Minibinder variants against a bacterial polyketide cyclase / dehydrase family protein

The target was a bacterial protein of the polyketide cyclase / dehydrase and lipid transport family, possibly a single domain of it. Its binding site combined a largely hydrophobic helical surface with neighbouring strands and loops bearing aromatic and positively charged side chains.

Target sequence: MADTYTVSRTLVVDAPPERVHAQLADFHRWAAWSPWEDVDPALERSYEGAGSGVGAVYRWSGNRRAGRGRMEITESRPPALVRVDLTFEKPFKAHNDTWFEVVPEGAGSRVTWTMTGRLTVVTRLMGLFSSMDKFLGPDFEKGLQRLKTVSESAAA

Starting minibinder, 81 residues: GLTKDELLALVKKYMKMFYNGEYEKWSEKDFEDLSEDDFDDVTIDDLMAGDVNDPDYQKLIAQIAMIMLSKFYMFGDFDFN

Predicted starting complex, target first:
Amino acid sequence: MADTYTVSRTLVVDAPPERVHAQLADFHRWAAWSPWEDVDPALERSYEGAGSGVGAVYRWSGNRRAGRGRMEITESRPPALVRVDLTFEKPFKAHNDTWFEVVPEGAGSRVTWTMTGRLTVVTRLMGLFSSMDKFLGPDFEKGLQRLKTVSESAAA
Amino acid sequence: GLTKDELLALVKKYMKMFYNGEYEKWSEKDFEDLSEDDFDDVTIDDLMAGDVNDPDYQKLIAQIAMIMLSKFYMFGDFDFN
């Protein structure tokens, strides 16, 4: 098996697990919280497949920083899990597996966002400058904080 | 061959150059359709053992640096200084 890196972040959200899962399982809703929405204000988006849940597909195409790629929900187990296959196409080809775990905590939810990727000579070199946790972690924290905001206000 | 520090400095030099839009003797076509899979047989030790004057080695480092730069674009800012 190829070696991998893993990055994970957790945040408590004051909303029921079902409400959080609904935000995650529908790519149309990601625009309100995803940390990568800030990268290209002119980003082209398309939505294919299922409307939500397994088989929902999101494609993006943008500037040099945003690139081009796709996401597909490969597993959705309400209210506890959404798993996404993340495929980059431009400017270079790559693949990551990423998922969200939602666990009840009191009247709210503990949400954990995890991503894995291959350890290649490129990501190993990046790890010598810093760590993948330091590169990815802040984006995950930003995304989770935005997810918290939208989930807590979704009933309004 | 290079030390680890010399390798990192060389990679950073190419990343900074590409960040500034400077391609030296290459063009953007030299970097089209790159994949991390293109380097499955390359290790850090291989890169340290390379000949810095070999044009094929120079291109290999430049390709790796371009992919790294693109990943830093995706993951937010990287301080090249």

All structures and effects on binding described here were computed, not measured.

At the start, binder helix 1 lay against target Leu125, Leu128 and Phe129, while helix 3 covered target Phe92, Val122, Met126 and Phe135. Helix 2 and the acidic loop before it met target Val121, and that loop also formed salt bridges with target Lys90 and Arg118. Each design was made by mutating the reference, meaning the best binder so far, and was compared with it.

Design 1 combined Phe39Gln with Phe75Gly and was predicted to bind worse than the starting reference. In the binder's loop, Gln39 kept the contact with target Val121 and added a hydrogen bond to Thr120. On helix 3, Phe75 had rested against target Met126, Met132, Phe135 and Leu136, whereas glycine offered only a backbone hydrogen bond to Asp139. Losing that hydrophobic cover was the likelier cause, although the mutations were not separated.

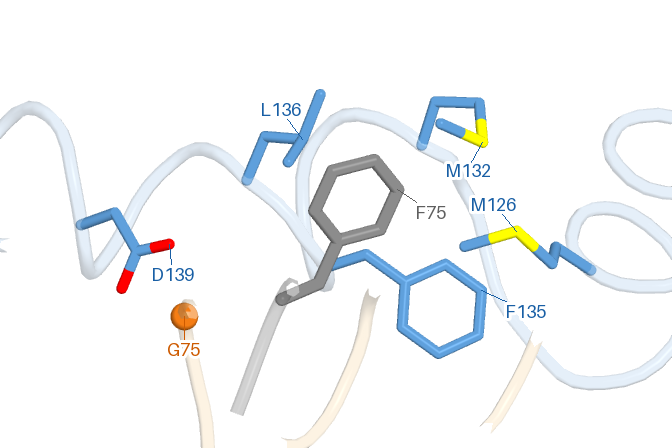
Phe75Gly beside target Met126, Met132, Phe135, Leu136 and Asp139, with the old side chain in gray, the new residue in orange and target residues in blue. Each close-up shows one of several predicted models, with close polar atoms joined by dashes; only those that persist from model to model count as bonds in the text.

In design 2, Leu8Pro was predicted to be harmless, but brought no gain and was not kept. Proline touched target Leu128 and Phe129 as leucine had, while binder Lys4 lost its contact with target Leu128. Proline usually strains a helix, so this apparent tolerance in helix 1 deserved caution.

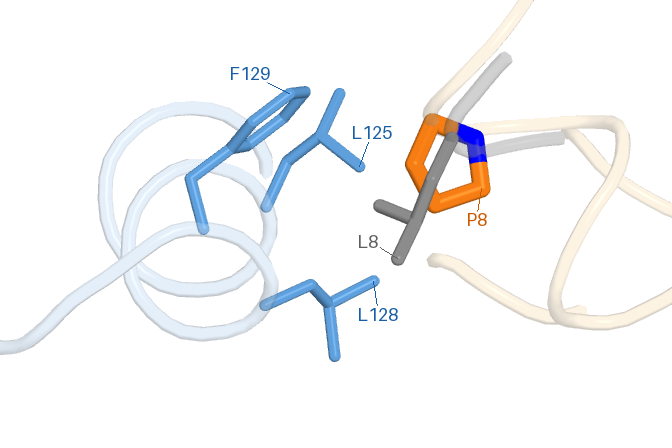
Leu8Pro with target Leu125, Leu128 and Phe129.

Gly76His, in design 3, left the modelled interface about as good as the reference. The glycine just beyond helix 3 had no stable partner, and histidine only grazed target Phe135 and Asp139. Binder Asp77 gained a salt bridge to target Arg65, perhaps offset by the hydrophobic contacts that binder Met15 and Phe78 lost.

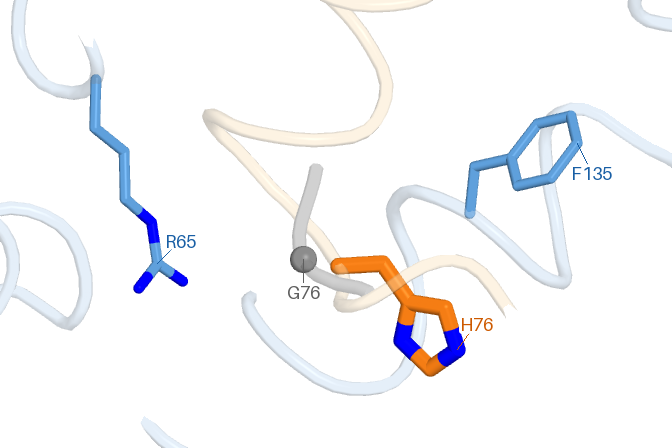
Gly76His near target Arg65 and Phe135.

Design 4 carried Asp33Asn, Asp40Gly, Leu47Met and Phe72Asp, and the modelled interface deteriorated. The two loop mutations removed salt bridges to target Lys90 and Arg118, while Met47 still met target Val121. On helix 3, a ring lying against target Met126 and Phe135 became a carboxylate that hardly reached Phe135. A charge probably suited that nonpolar patch poorly, but the lost salt bridges could also have contributed.

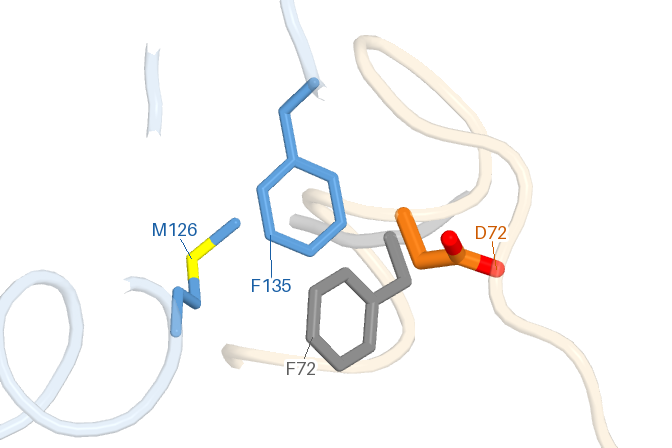
Phe72Asp with target Met126 and Phe135.

With Phe39Tyr alone, design 5 was predicted to bind better and became the reference. Phenylalanine in the binder's loop had leaned on target Val121, which tyrosine only brushed. The added hydroxyl may have suited a partly exposed position, but the contacts did not explain the gain.

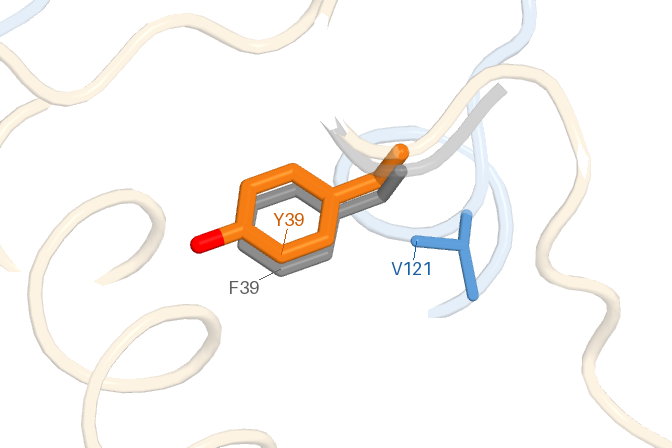
Phe39Tyr next to target Val121.

Design 6 added Lys4Leu, Tyr19Lys, Asp33Asn and Ile67Met and was predicted to bind far worse. In the reference, Lys4 touched target Leu128, Asp33 paired with target Lys90, and Ile67 sat against target Phe92 and Val122. Tyr19, on helix 1, made no lasting target contact. The mutant could not be placed reliably on the target, so its new contacts were unknown and no single mutation could be blamed.

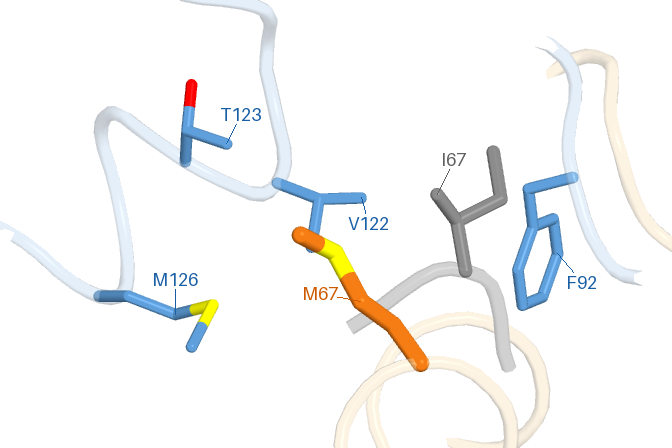
Ile67Met with target Phe92, Val122, Thr123 and Met126.

Lys71Arg made little difference to predicted binding in design 7. On helix 3, arginine kept lysine's contacts with target Phe92, Thr123 and Met126, though not Val122, and binder Glu36 gained a hydrogen bond to target Thr120. Neither residue at position 71 formed a salt bridge, suggesting that the long aliphatic stem was the useful part.

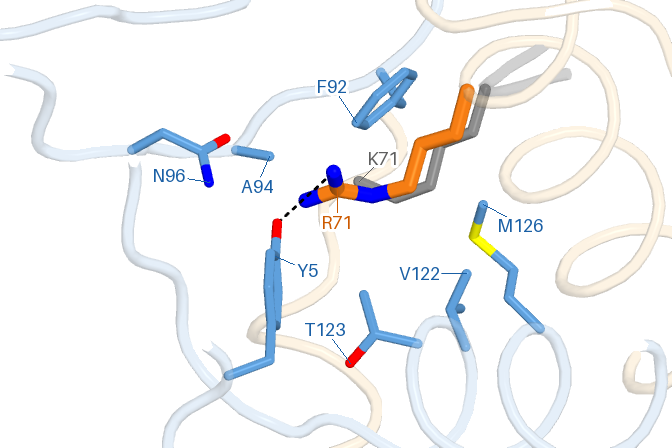
Lys71Arg among target residues including Phe92, Val122, Thr123 and Met126.

In design 8, the single mutation Met68Phe was predicted to be harmful. Methionine had extended from helix 3 to target Val122, Leu125, Met126 and Phe129. The ring gave up Val122 and reached target Phe135, with which binder Phe72 lost contact, and binder Met15 and Val42 also lost their partners. A rigid ring apparently fitted this central position less well than a flexible chain, even though both were hydrophobic.

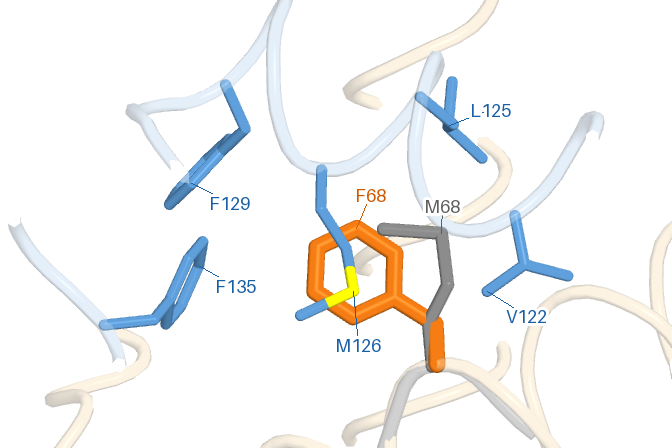
Met68Phe with target Val122, Leu125, Met126, Phe129 and Phe135.

Leu8Arg, Val42Ile, Ile44Gln and Ile64Val together made design 9, which was predicted to bind worse. Arg8 preserved leucine's contacts and added a hydrogen bond to the backbone of target Leu128. On helix 2, Ile44 had covered target Arg124, Leu125 and Leu128, but glutamine retained only Leu125. Binder positions 42 and 64 both lost their close fit against target Val121. Thinner hydrophobic packing along this target helix was a plausible shared cause.

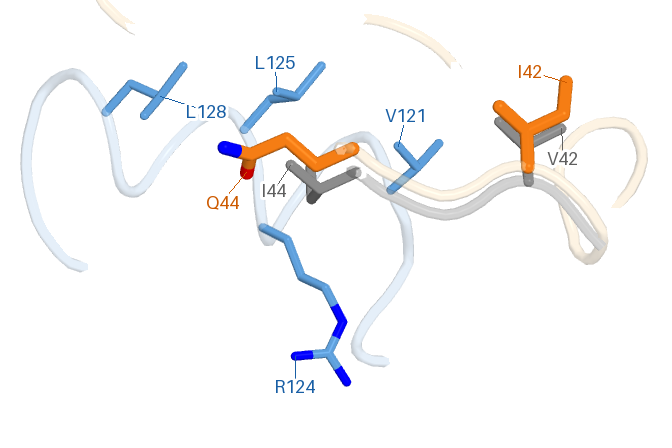
Ile44Gln and Val42Ile beside target Val121, Arg124, Leu125 and Leu128.

Design 10 paired Lys12Tyr with Met68Asn, and the modelled interface deteriorated sharply. Tyr12 on helix 1 met target Phe129 just as lysine had. The short, polar Asn68 reached only target Met126, abandoning Val122, Leu125 and Phe129. Taken with design 8, this pointed to position 68 as the more probable source of the loss.

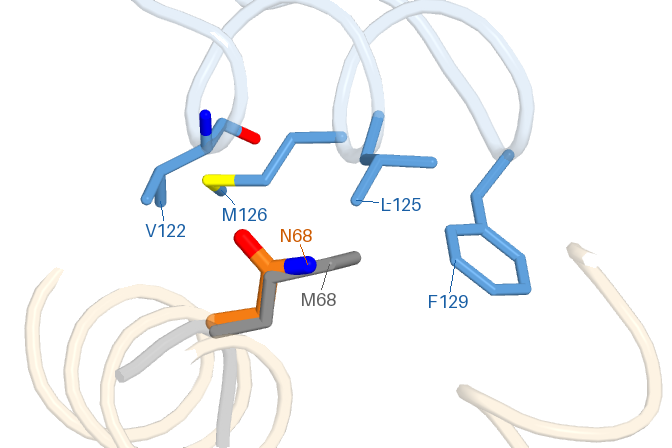
Met68Asn with target Val122, Leu125, Met126 and Phe129.

Lys4Asn and Leu7Tyr, both on helix 1, were predicted to be very harmful in design 11. Asparagine scarcely reached target Leu128, where lysine had rested, while tyrosine kept leucine's contact with target Leu125. Binder Val42 and Ile44 came away from target Val121 and Leu128, respectively. The larger ring may have disturbed the packing between binder helices, but these modest contact changes did not account for so large a drop.

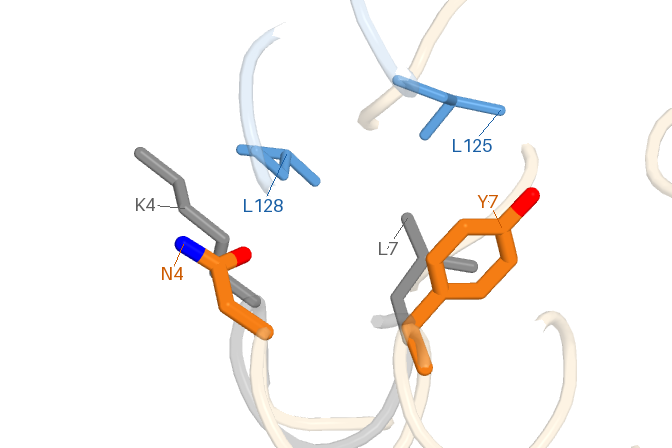
Leu7Tyr and Lys4Asn near target Leu125 and Leu128.

Design 12, with Asp37Trp and Met68Trp, was predicted to bind much worse. In the loop, Trp37 replaced a salt bridge to target Arg118 with simple packing. Trp68 kept most of methionine's partners but lost target Phe129, as did binder Val11 and Lys12. Its bulk may have displaced helix 1, although the missing charge pair was another possible cause.

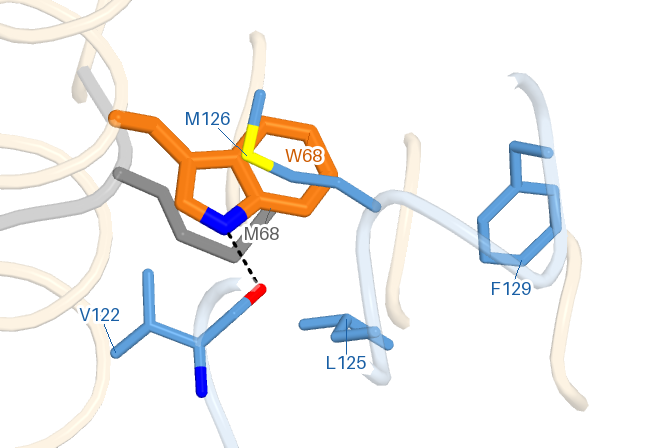
Met68Trp with target Val122, Leu125, Met126 and Phe129.

Design 13 introduced Lys71Met and Tyr73Glu on helix 3. The modelled interface improved, and both mutations joined Tyr39 in the reference. Met71 lay against target Phe92, Thr123 and Met126 as lysine had, but without a charge or the contact with Val122. Glu73 exchanged tyrosine's hydrogen bond and packing at target Arg64 for a salt bridge, and kept the backbone hydrogen bond to target Arg65. Each residue seemed well matched to its surroundings, but their contributions were not isolated.

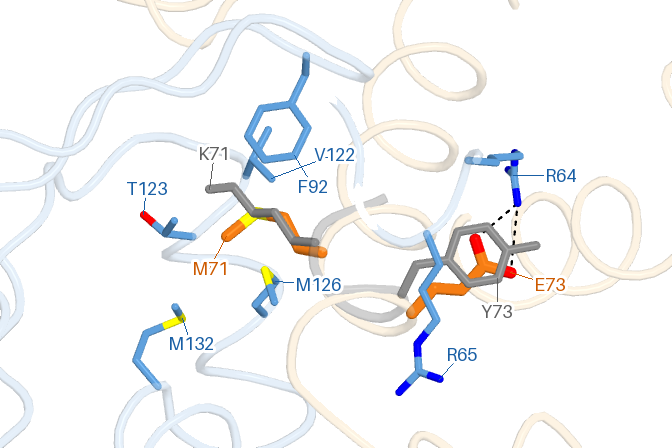
Lys71Met and Tyr73Glu with target residues including Arg64, Arg65, Phe92, Thr123 and Met126.

Asp40Glu and Glu73Met were predicted to be harmless in design 14, and the reference stood. Glu40 maintained the loop's salt bridge to target Arg118. Met73 lost the charge pair with target Arg64 but lay along both Arg64 and Arg65, while binder Asp33 gained a salt bridge to target Lys93. A negative charge at position 73 therefore appeared dispensable, at least in this combination.

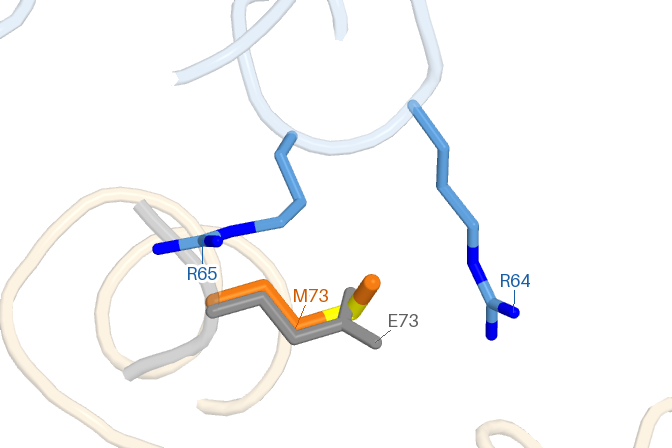
Glu73Met beside target Arg64 and Arg65.

Design 15 combined Lys4Leu, Met15Leu, Asp40Ala and Phe72Tyr and was predicted to bind better, so all four were carried forward. Tyr72 retained the ring's contacts with target Met126 and Phe135, and binder Tyr39 gained one with target Val122. Otherwise the interface thinned: Leu4 only skimmed target Leu128, Leu15 no longer reached target Phe129, and Ala40 gave up the salt bridge to target Arg118. The contacts offered no clear reason for the gain. The result did suggest that Lys4Leu alone had not caused the drop in design 6.

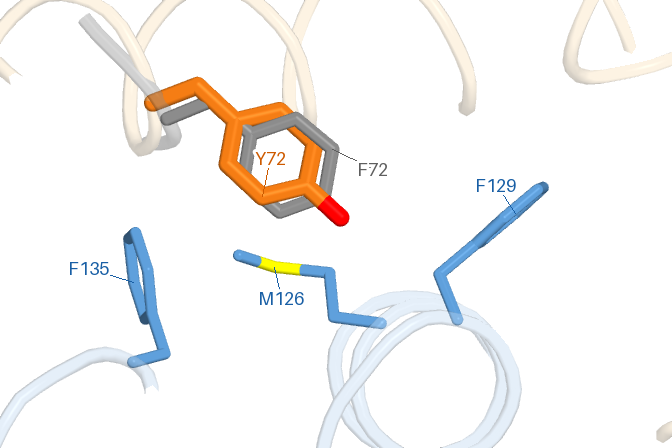
Phe72Tyr with target Met126, Phe129 and Phe135.

With Val42Leu and Ile64Val, design 16 was predicted to bind about as well as the new reference. Leu42 took over valine's contact with target Val121. On helix 3, the smaller Val64 lost target Val121 but held Val122. This tolerance made Ile64Val a less likely explanation for the loss in design 9.

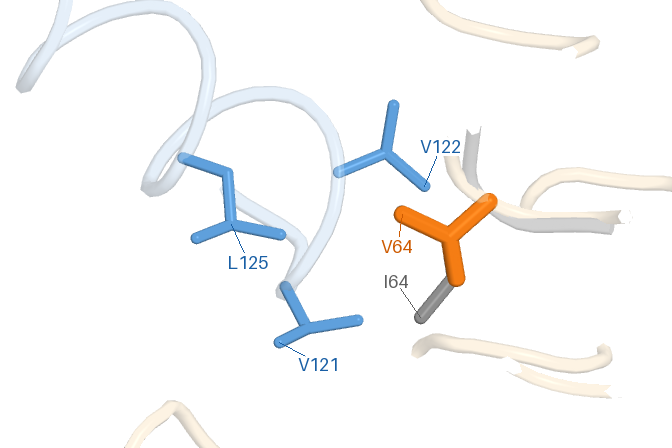
Ile64Val near target Val121, Val122 and Leu125.

In design 17, Ile64Met and Met68Ile caused the modelled interface to deteriorate greatly. Met64 kept target Val121 and Val122 and added Leu125. Ile68 touched target Val122 and Met126 but lost methionine's contacts with Leu125 and Phe129. The shorter, branched side chain probably could not span the patch, and a methionine one helical turn away did not appear to compensate.

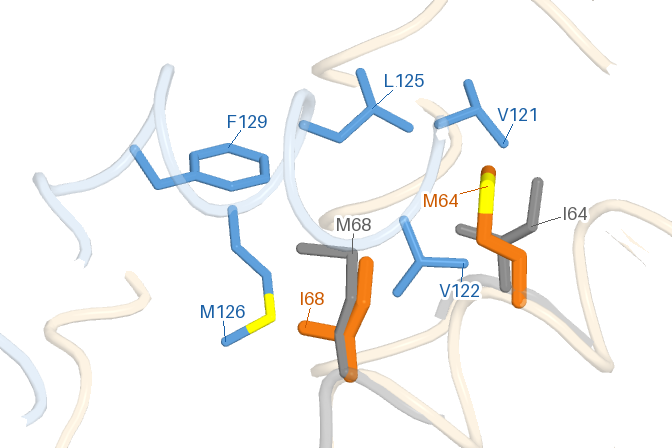
Met68Ile and Ile64Met with target Val121, Val122, Leu125, Met126 and Phe129.

Design 18 carried Leu34Gln and Phe75Ile, which were predicted to be harmless and were not retained. Gln34 preserved the loop's hydrogen bond to target Lys93, as expected for a bond between backbones, and also touched target Phe92. Ile75 lost the contact that phenylalanine made with target Trp36 in the reference, but still covered Phe135 and Leu136. Set beside the glycine in design 1, this suggested that position 75 needed hydrophobic bulk but not necessarily a ring.

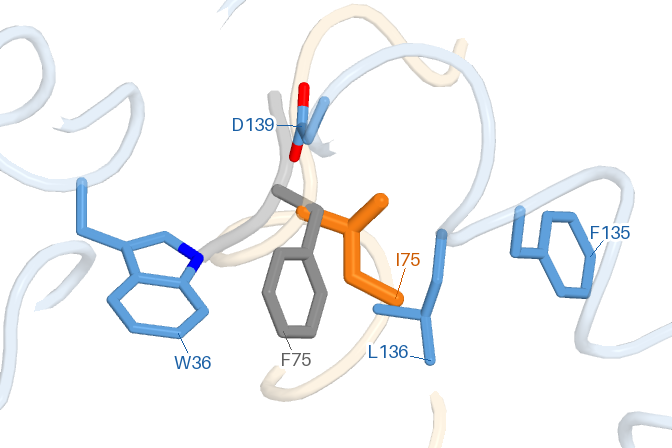
Phe75Ile beside target Trp36, Phe135, Leu136 and Asp139.

Leu4Val and Ile67Trp left predicted binding essentially unchanged in design 19. Val4, like leucine, made only glancing contact with target Leu128. Trp67 occupied isoleucine's place against target Phe92 and Val122. Elsewhere, binder Tyr39 and Ile44 lost contacts while binder Leu7, Glu36 and Met71 gained some. Position 67 seemed to have more room for a large side chain than its neighbour, position 68.

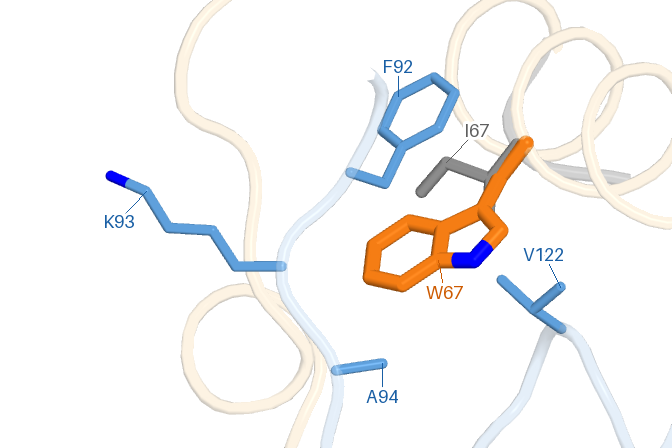
Ile67Trp with target Phe92, Lys93, Ala94 and Val122.

The best overall was design 15, which was predicted to bind far better than the start and had a confidently modelled interface. It carried Lys4Leu, Met15Leu, Phe39Tyr, Asp40Ala, Lys71Met, Phe72Tyr and Tyr73Glu.

Final sequence: GLTLDELLALVKKYLKMFYNGEYEKWSEKDFEDLSEDDYADVTIDDLMAGDVNDPDYQKLIAQIAMIMLSMYEMFGDFDFN

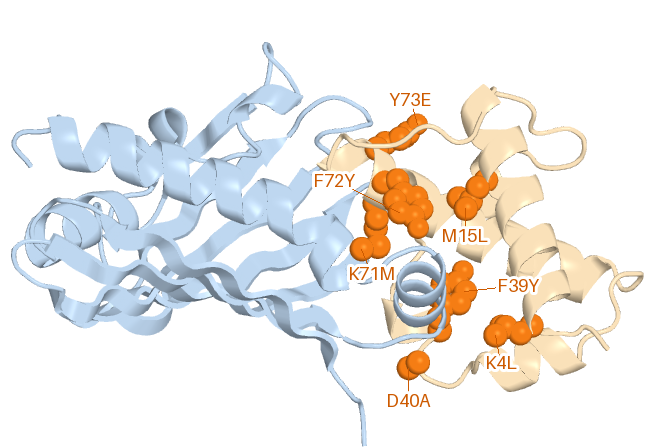
The whole final complex, with the target in pale blue, the binder in pale orange and side chains that differ from the start as orange spheres.

Against this target, the predictions favored a hydrophobic face on helix 3, centred on Met68 reaching target Leu125, Met126 and Phe129. Around it they favored a hydrophobic residue at 67, a long side chain such as methionine at 71, an aromatic ring at 72 and nonpolar bulk at 75. Binder positions 42, 44, 47 and 64 supplied aliphatic cover around target Val121, and positions 8, 11 and 12 lined target Phe129. Tyrosine in place of phenylalanine at 39 was the only predicted gain traced to a single mutation.

At the polar rim, the favored design paired binder Asp33, Asp37 and Glu73 with target Lys90, Arg118 and Arg64, respectively, and hydrogen bonded its loop backbone to target Lys93. Methionine also served at 73, and the acid at 40 could be spared. The predictions argued most clearly against replacing Met68, since phenylalanine was harmful alone and asparagine, tryptophan and isoleucine each appeared in much poorer designs. With less certainty, because the mutations came in groups, they also disfavored glycine at 75, aspartate at 72, glutamine at 44, tyrosine at 7 and removal of the acids at 33 and 37.